A tryptophan in the C-terminal helical stretch of this winged helix-turn-helix transcriptional regulator from Hyphomicrobiales stood out in a site rich in aromatic and aliphatic side chains. The starting design, a four-helix minibinder of 73 residues, was modelled against that surface. All structures and binding effects described here were computed, and none has been tested by experiment.

Target sequence: MIPNDIFKALADPTRRAIFEKLASGSMNAVTLRQGMEISQPAMSQHLSVLRNAKLVREERQGRFVNYEVDPEGLALIAEWLAKYRAYWPARIDALKSLLRDMDQ

Starting binder sequence: SKVKKFLEALKKEAEEHGDIELAEFFDELLTKGAESYSSVEEFLDSIKTLLSIIAKNNPEGKFFFIELLEELE

Predicted structure:
Amino acid sequence: MIPNDIFKALADPTRRAIFEKLASGSMNAVTLRQGMEISQPAMSQHLSVLRNAKLVREERQGRFVNYEVDPEGLALIAEWLAKYRAYWPARIDALKSLLRDMDQ
Amino acid sequence: SKVKKFLEALKKEAEEHGDIELAEFFDELLTKGAESYSSVEEFLDSIKTLLSIIAKNNPEGKFFFIELLEELE
């Protein structure tokens, strides 16, 4: 069963940053942690959440594990967004209205 | 919360258009996802991040996702 809790997985700013770094290229967890002030167990937990949401996947290169954005998961999300392509323009207008009402 | 109000509006709109699957999606976000965001801006940041990466990794749909991303900005 394909995981589908994408918005929950991306609610954490650290997980968004990890996802963005991996969009620039495949890398292992050690390289991914560079420039981030998180522990190895925290990184492992973040990667597990992203993997379970089908946003990233593991790629084996010999005995080493790299991480990359999951093209199968991204394709499923893209298909879902395209299914509702006629819906989004009107709702973006409503969203802009809602944001205006929330601003001081 | 502002995120809850936003998701409720989206769910209502989807229901009014008869998009049951989409309305159920927003309902799930209301019950399981809304607690994860402190603001509508954080929710939008998550959407923008997702759309940006999809556009980079889906050349067949790139134009649509870039257009959607520009509307959110």

The binder surrounded that tryptophan, target Trp88, with its Leu22, Phe26, Phe64 and Leu68. Its second and third helices covered target Phe7, and its first reached target Leu95 and Leu98. Every replacement below was made in the binder, on the running best of the moment.

The first variant changed Glu42 to Arg and Ile47 to Val in the third helix, where the glutamate grazed target Arg16 and the isoleucine lay against target Phe7. The pair yielded a binder predicted to grip less firmly than the starting design. It could not be placed with confidence, so charge repulsion and lost packing remained only possible explanations.

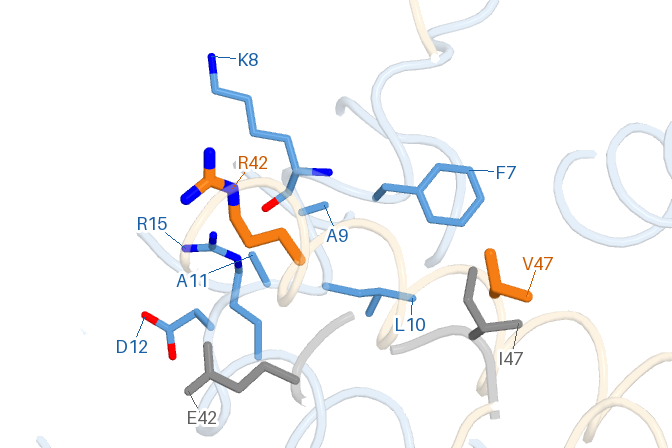
Glu42 to Arg and Ile47 to Val, overlaid on the earlier pose near target Phe7, Leu10 and Ala11, with old side chains gray, new ones orange and target residues blue. The close-ups each come from a single predicted structure, whose polar contacts are dashed; some don't hold up in repeat predictions, and the text doesn't count them.

Ile47 to Asn altered that same neighbor of target Phe7 on its own. The variant was expected to fall short of the running best, and again its pose was unreliable. Both replacements at 47 removed hydrophobic surface, which suggested that the position needed it.

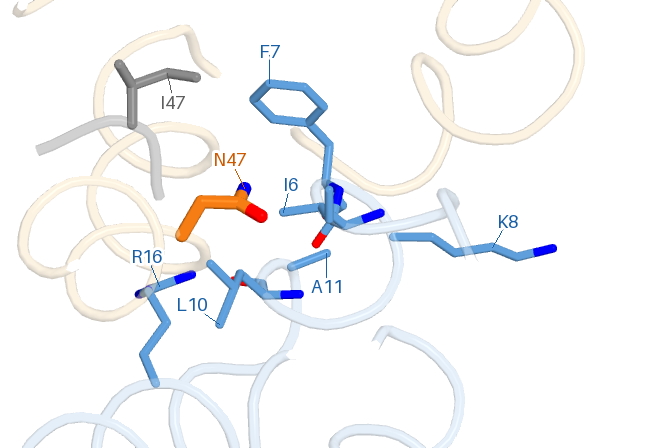
Ile47 to Asn, overlaid on the earlier pose near target Phe7 and Leu10.

Gly33 to Val, at a second-helix position with no consistent target contact, came with Ile54 to Leu, where the isoleucine touched target Ile77 and Ala78. This variant was predicted to bind more avidly and became the running best. Val33 reached target Asn4, Phe7 and Lys8, while Leu54 added target Leu74, and binder Glu42 formed a salt bridge with target Arg16. Filling the space above the glycine plausibly helped, as may the reshaped side chain at 54, though neither was tried alone.

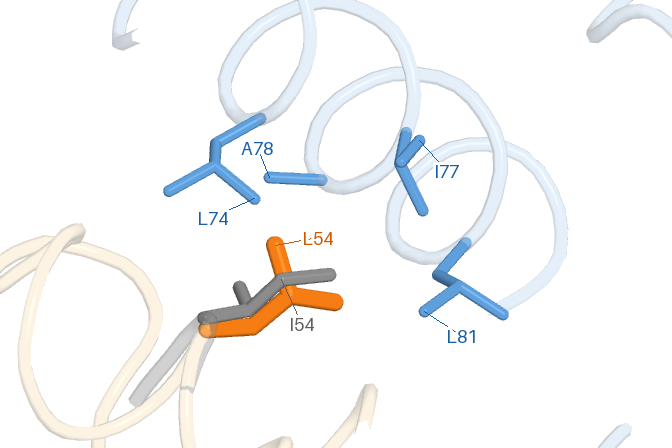
Ile54 to Leu beside target Leu74, Ile77 and Ala78.

Asp19 to Met and Tyr37 to Met altered two loops. The aspartate had brushed target Tyr87 and Arg91; the tyrosine covered target Phe7 and Ala11 and hydrogen-bonded to the Phe7 backbone. In silico, the pair lowered the predicted affinity. Met19 touched target Tyr84, and Met37 lay in a different place, against target Leu99 and Met102. Methionine has no hydroxyl, so an anchoring hydrogen bond may have been the cost.

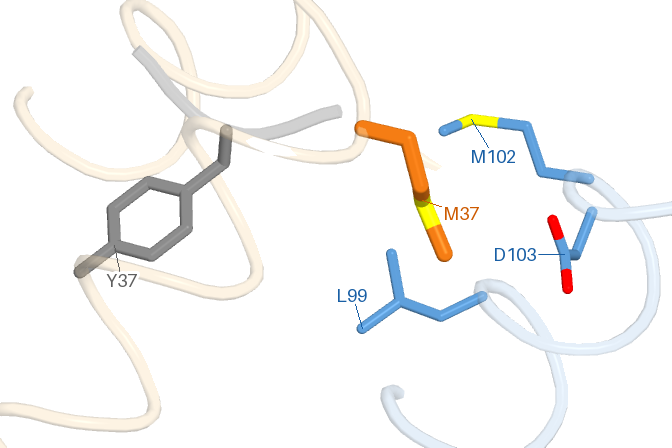
Tyr37 to Met near target Leu99 and Met102, with the old binder overlaid on the new pose.

Glu21 to Asp shortened a second-helix residue that paired with target Lys83 and hydrogen-bonded to target Tyr84. Alongside it, Ile53 to Glu changed a residue resting on target Phe19, Glu20, Ala23 and Leu74. The predicted outcome was a large loss of binding, with no trustworthy pose. A carboxylate on a mostly nonpolar patch beside target Glu20 would be unfavorable, but the shorter reach at 21 could also have mattered.

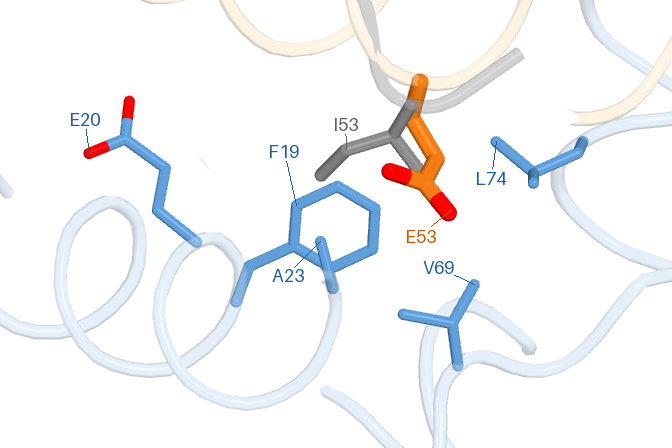
Ile53 to Glu near target Phe19, Glu20, Ala23 and Leu74.

Phe25 to Leu and Phe64 to Val replaced two rings, the first against target Ile2, Phe7 and Trp80, the second against target Leu81, Arg85 and Trp88. The resulting binder was modelled to hold the target less firmly. Leu25 touched target Pro3 and Trp80, and Val64 kept only target Arg85. The smaller side chains apparently could not reach target Phe7 and Trp88 as the rings had.

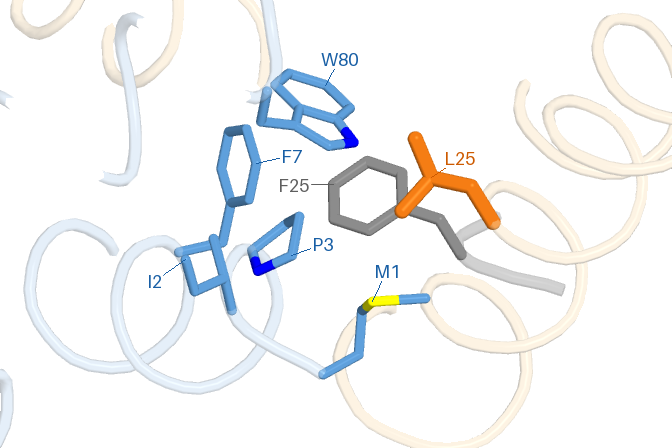
Phe25 to Leu among target Ile2, Pro3, Phe7 and Trp80.

Ala9 to Leu, Glu42 to Asp, Leu44 to Arg and Leu72 to Lys came together. Ala9 had touched target Leu98 and Glu42 had paired with target Arg16, while the leucines at 44 and 72 skimmed target Leu99 and Leu95, respectively. The variant was expected to trail the running best. Asp42 kept its salt bridge and Arg44 made one with target Asp103, but neither Leu9 nor Lys72 held a steady contact. The new ion pair seemingly did not offset lost nonpolar packing.

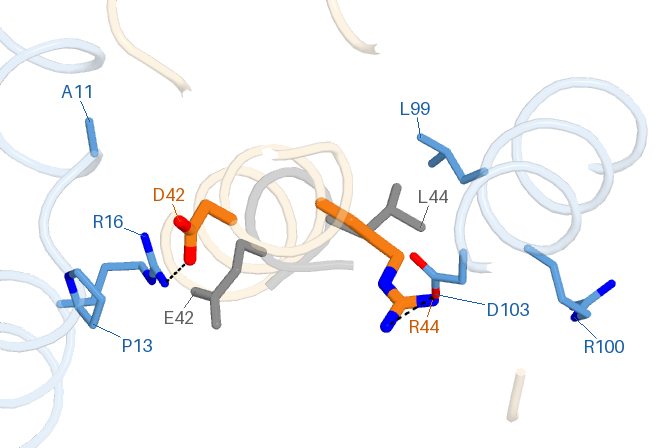
Glu42 to Asp and Leu44 to Arg near target Arg16, Leu99 and Asp103.

Ile53 to Val trimmed the third-helix residue on target Phe19, Glu20, Ala23 and Leu74. This variant was computed to bind more avidly than the running best, and took its place. Valine kept the nonpolar partners and here left target Glu20. The contacts did not clearly explain the gain; perhaps a compact hydrophobe simply fitted better.

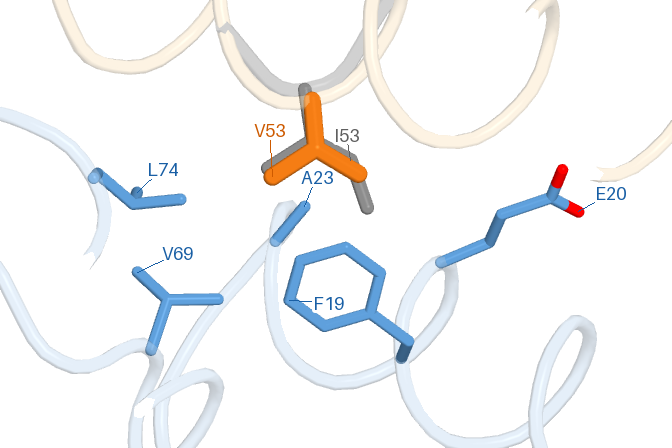
Ile53 to Val beside target Phe19, Ala23 and Leu74.

Leu72 to Arg changed a fourth-helix residue that now leaned on target Ile92. The replacement was predicted to reduce affinity. Like the earlier lysine, the arginine found no lasting partner, suggesting that a long, charged side chain was a poor substitute for leucine at this hydrophobic edge.

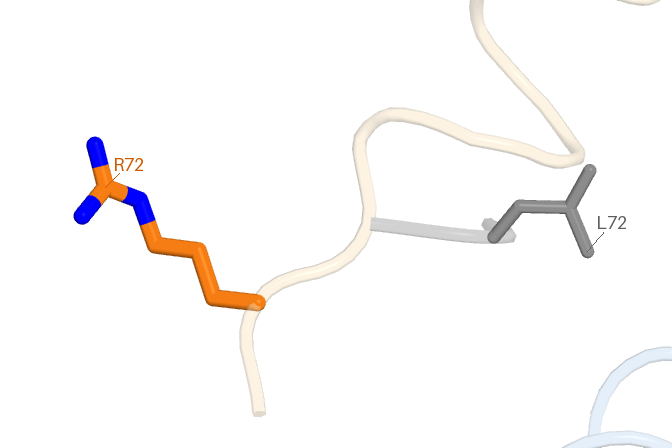
Leu72 to Arg, with the old binder overlaid on the new pose and no target residue close enough to draw.

Glu71 to Lys reversed the charge next door. The glutamate had lain on target Ile92 and formed a salt bridge with target Lys96, while sitting near target Asp93. The computed outcome was a gain in binding, and the lysine was carried forward. It paired with target Asp93, added target Pro89, and retained both the Ile92 contact and the backbone hydrogen bond to Lys96. Turning repulsion from Asp93 into attraction probably outweighed the surrendered salt bridge.

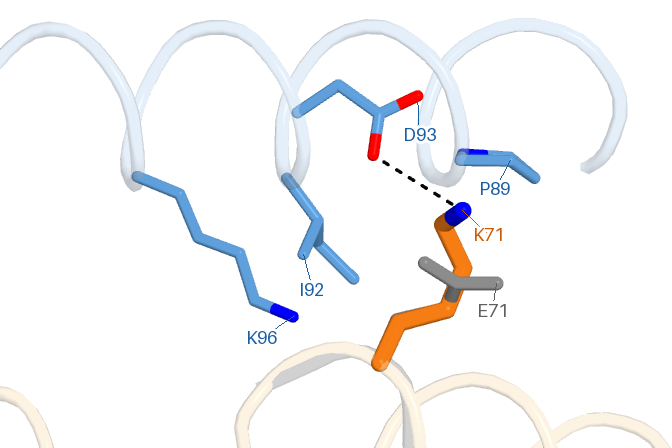
Glu71 to Lys among target Pro89, Ile92, Asp93 and Lys96.

The next variant combined Phe6 to Met, Leu44 to Ile, Leu54 to Trp and Phe64 to Glu. On the target, Phe6 had touched Leu95, Leu44 had grazed Leu99, Leu54 had met Leu74 and Ile77, and Phe64 had spanned Leu81, Arg85 and Trp88. The binder was predicted to grip far less firmly. Met6 moved to target Leu99 and Met102, Ile44 made no stable contact, and Trp54 lay on target Ile77, Ala78 and Leu81. Glu64 kept only a salt bridge to target Arg85. Losing that ring again was a reasonable suspect, as was the bulk at 54.

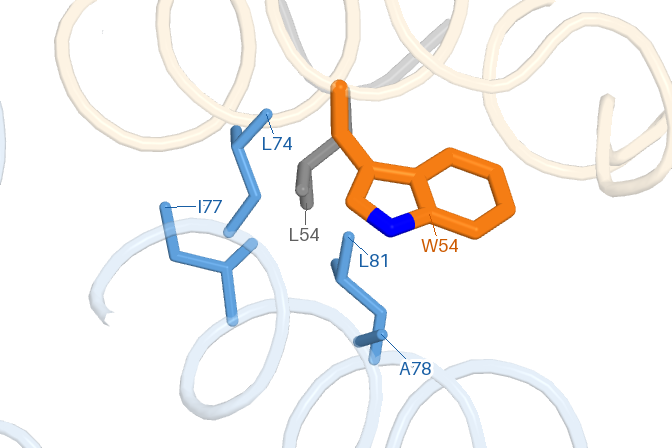
Leu54 to Trp near target Leu74, Ile77, Ala78 and Leu81.

Asp45 to Glu and Leu51 to Met affected third-helix residues that lay against target Arg16 and just reached target Leu81, respectively. Given both, the variant was expected to bind less well than the running best. Glu45 stayed on Arg16 and Met51 settled against Leu81, so the local contacts offered no explanation, although binder Leu68 lost touch with target Ile92.

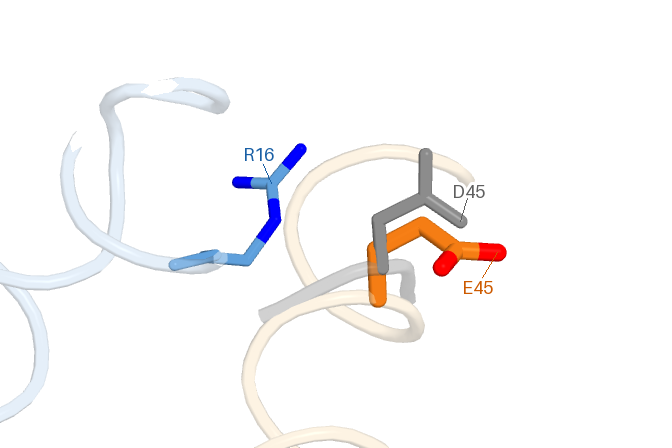
Asp45 to Glu beside target Arg16.

Phe6 to Leu, on target Leu95, was paired with Ser36 to Tyr, where the serine scarcely met target Lys8 and Ala11. The variant was predicted to bind more tightly and became the running best. Leu6 touched both target Leu95 and Leu98, and Tyr36 lay against target Lys8. Leucine may have nested better among leucines, and a ring can cover a lysine's aliphatic stem, but their contributions were not separated.

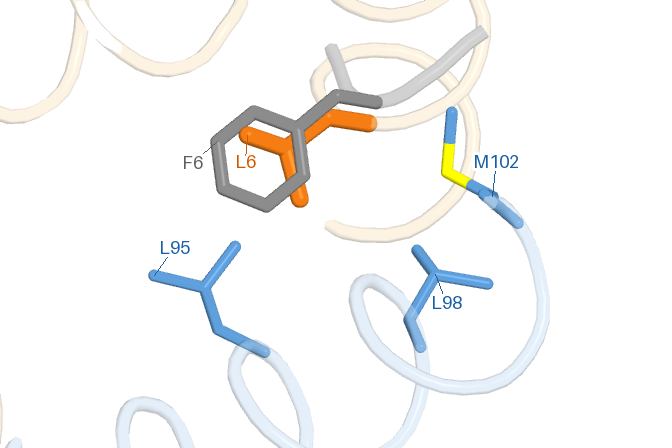
Phe6 to Leu near target Leu95, Leu98 and Met102.

Leu50 to Val shortened a third-helix residue that bridged target Ile6, Leu10 and Ile77. In silico, it lowered the expected affinity sharply. Valine reached only Ile77, and binder Ser46 also lost its packing against target Leu10. The side chain was probably too small to fill this hydrophobic hollow.

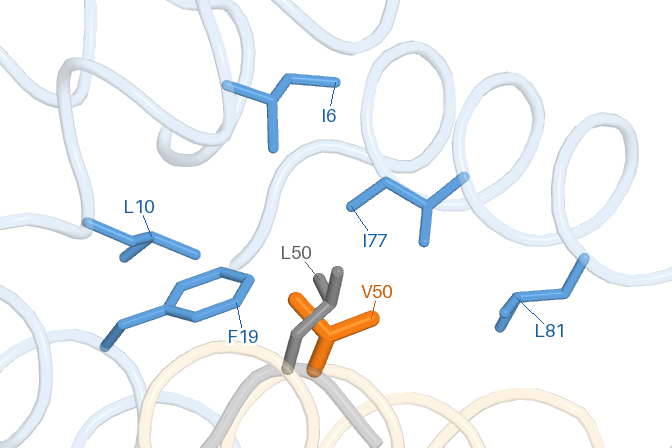
Leu50 to Val among target Ile6, Leu10 and Ile77.

Glu13 to Asp shortened the first helix's salt-bridge partner for target Arg91, and Glu28 to Ser altered a second-helix residue hydrogen-bonded to target Asn4. The modelled outcome was no real change in binding, and the running best stayed. Both interactions survived, presumably because the shorter side chains offered suitable chemistry within reach.

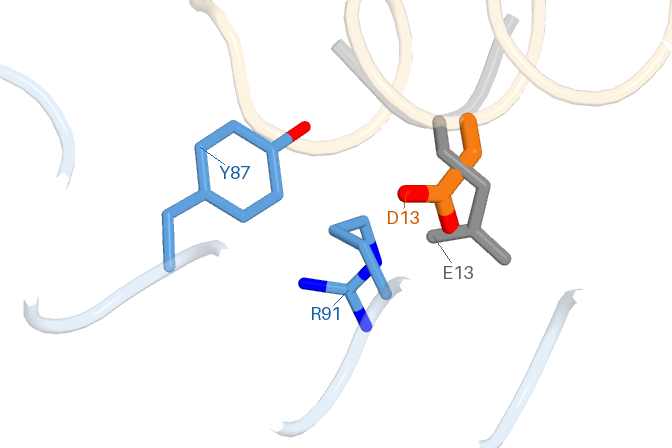
Glu13 to Asp near target Tyr87 and Arg91.

Asp19 to Glu, Lys32 to Asn, Leu50 to Ile and Glu73 to Asn followed. Asp19 had touched target Tyr84 and Leu50 target Ile6, Leu10 and Ile77; Lys32 only brushed target Asn4 and Lys8, and Glu73 target Lys96. Together they gave a binder predicted to grip more firmly, and all were kept. Glu19 extended to target Tyr87, which binder Ala14 and His17 also engaged. Ile50 met target Phe7 and Leu10, and the asparagines remained marginal. Closer coverage of Tyr87 may have helped, and isoleucine preserved the volume that valine lacked, though no single replacement could be credited.

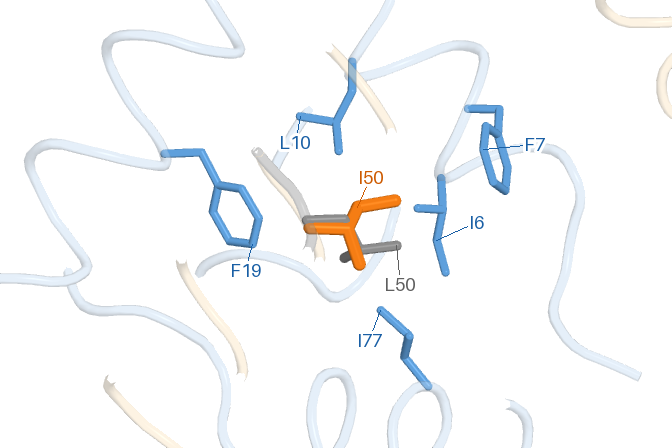
Leu50 to Ile near target Ile6, Phe7, Leu10 and Ile77.

Glu13 to Asp and Glu28 to Ser were repeated on this background, where Glu13 still paired with target Arg91 and Glu28 hardly touched target Asn4. The variant was expected to roughly equal the running best and was not retained. Asp13 kept the salt bridge and hydrogen-bonded to target Tyr87, and Ser28 bonded to Asn4. Both positions again appeared tolerant of shorter polar residues.

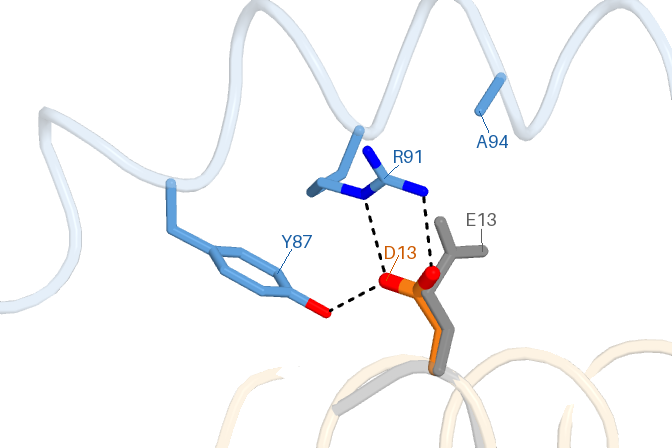
Glu13 to Asp beside target Tyr87, Arg91 and Ala94.

The best design overall therefore carried Phe6 to Leu, Asp19 to Glu, Lys32 to Asn, Gly33 to Val, Ser36 to Tyr, Leu50 to Ile, Ile53 to Val, Ile54 to Leu, Glu71 to Lys and Glu73 to Asn. It was predicted to bind far better than the start, with a confidently modelled interface.

Final binder sequence: SKVKKLLEALKKEAEEHGEIELAEFFDELLTNVAEYYSSVEEFLDSIKTILSVLAKNNPEGKFFFIELLEKLN

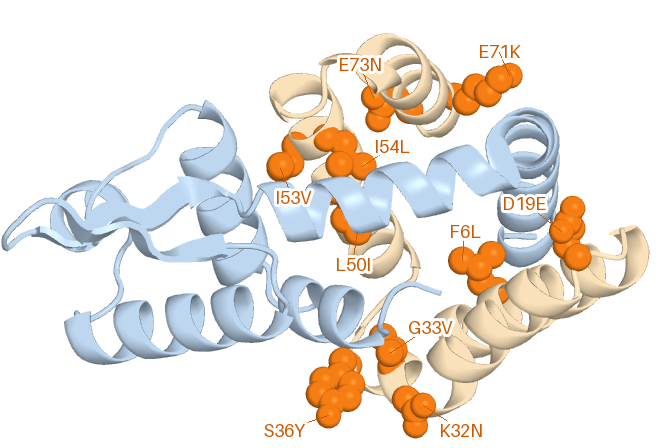
The final complex, with the target pale blue, the binder pale orange and side chains that differ from the start as orange spheres.

The predictions favored broad, well-fitted hydrophobic coverage: binder Phe25, Val33 and Tyr37 around target Phe7, and binder Leu22, Phe26, Phe64 and Leu68 around target Trp88. Along the binder's third helix they favored isoleucine at 47, leucine or isoleucine at 50, a compact valine at 53 and leucine at 54, with further leucines at 6 and 72 facing the target's C-terminal helix. Charge suited positions with a complementary partner: binder acids at 13, 21 and 42 for target Arg91, Lys83 and Arg16, and lysine at 71 for target Asp93. They argued against shrinking 50, making 47 polar or charging 72 and, less certainly because other replacements came along, against an acid at 53 or giving up the rings at 25, 37 and 64.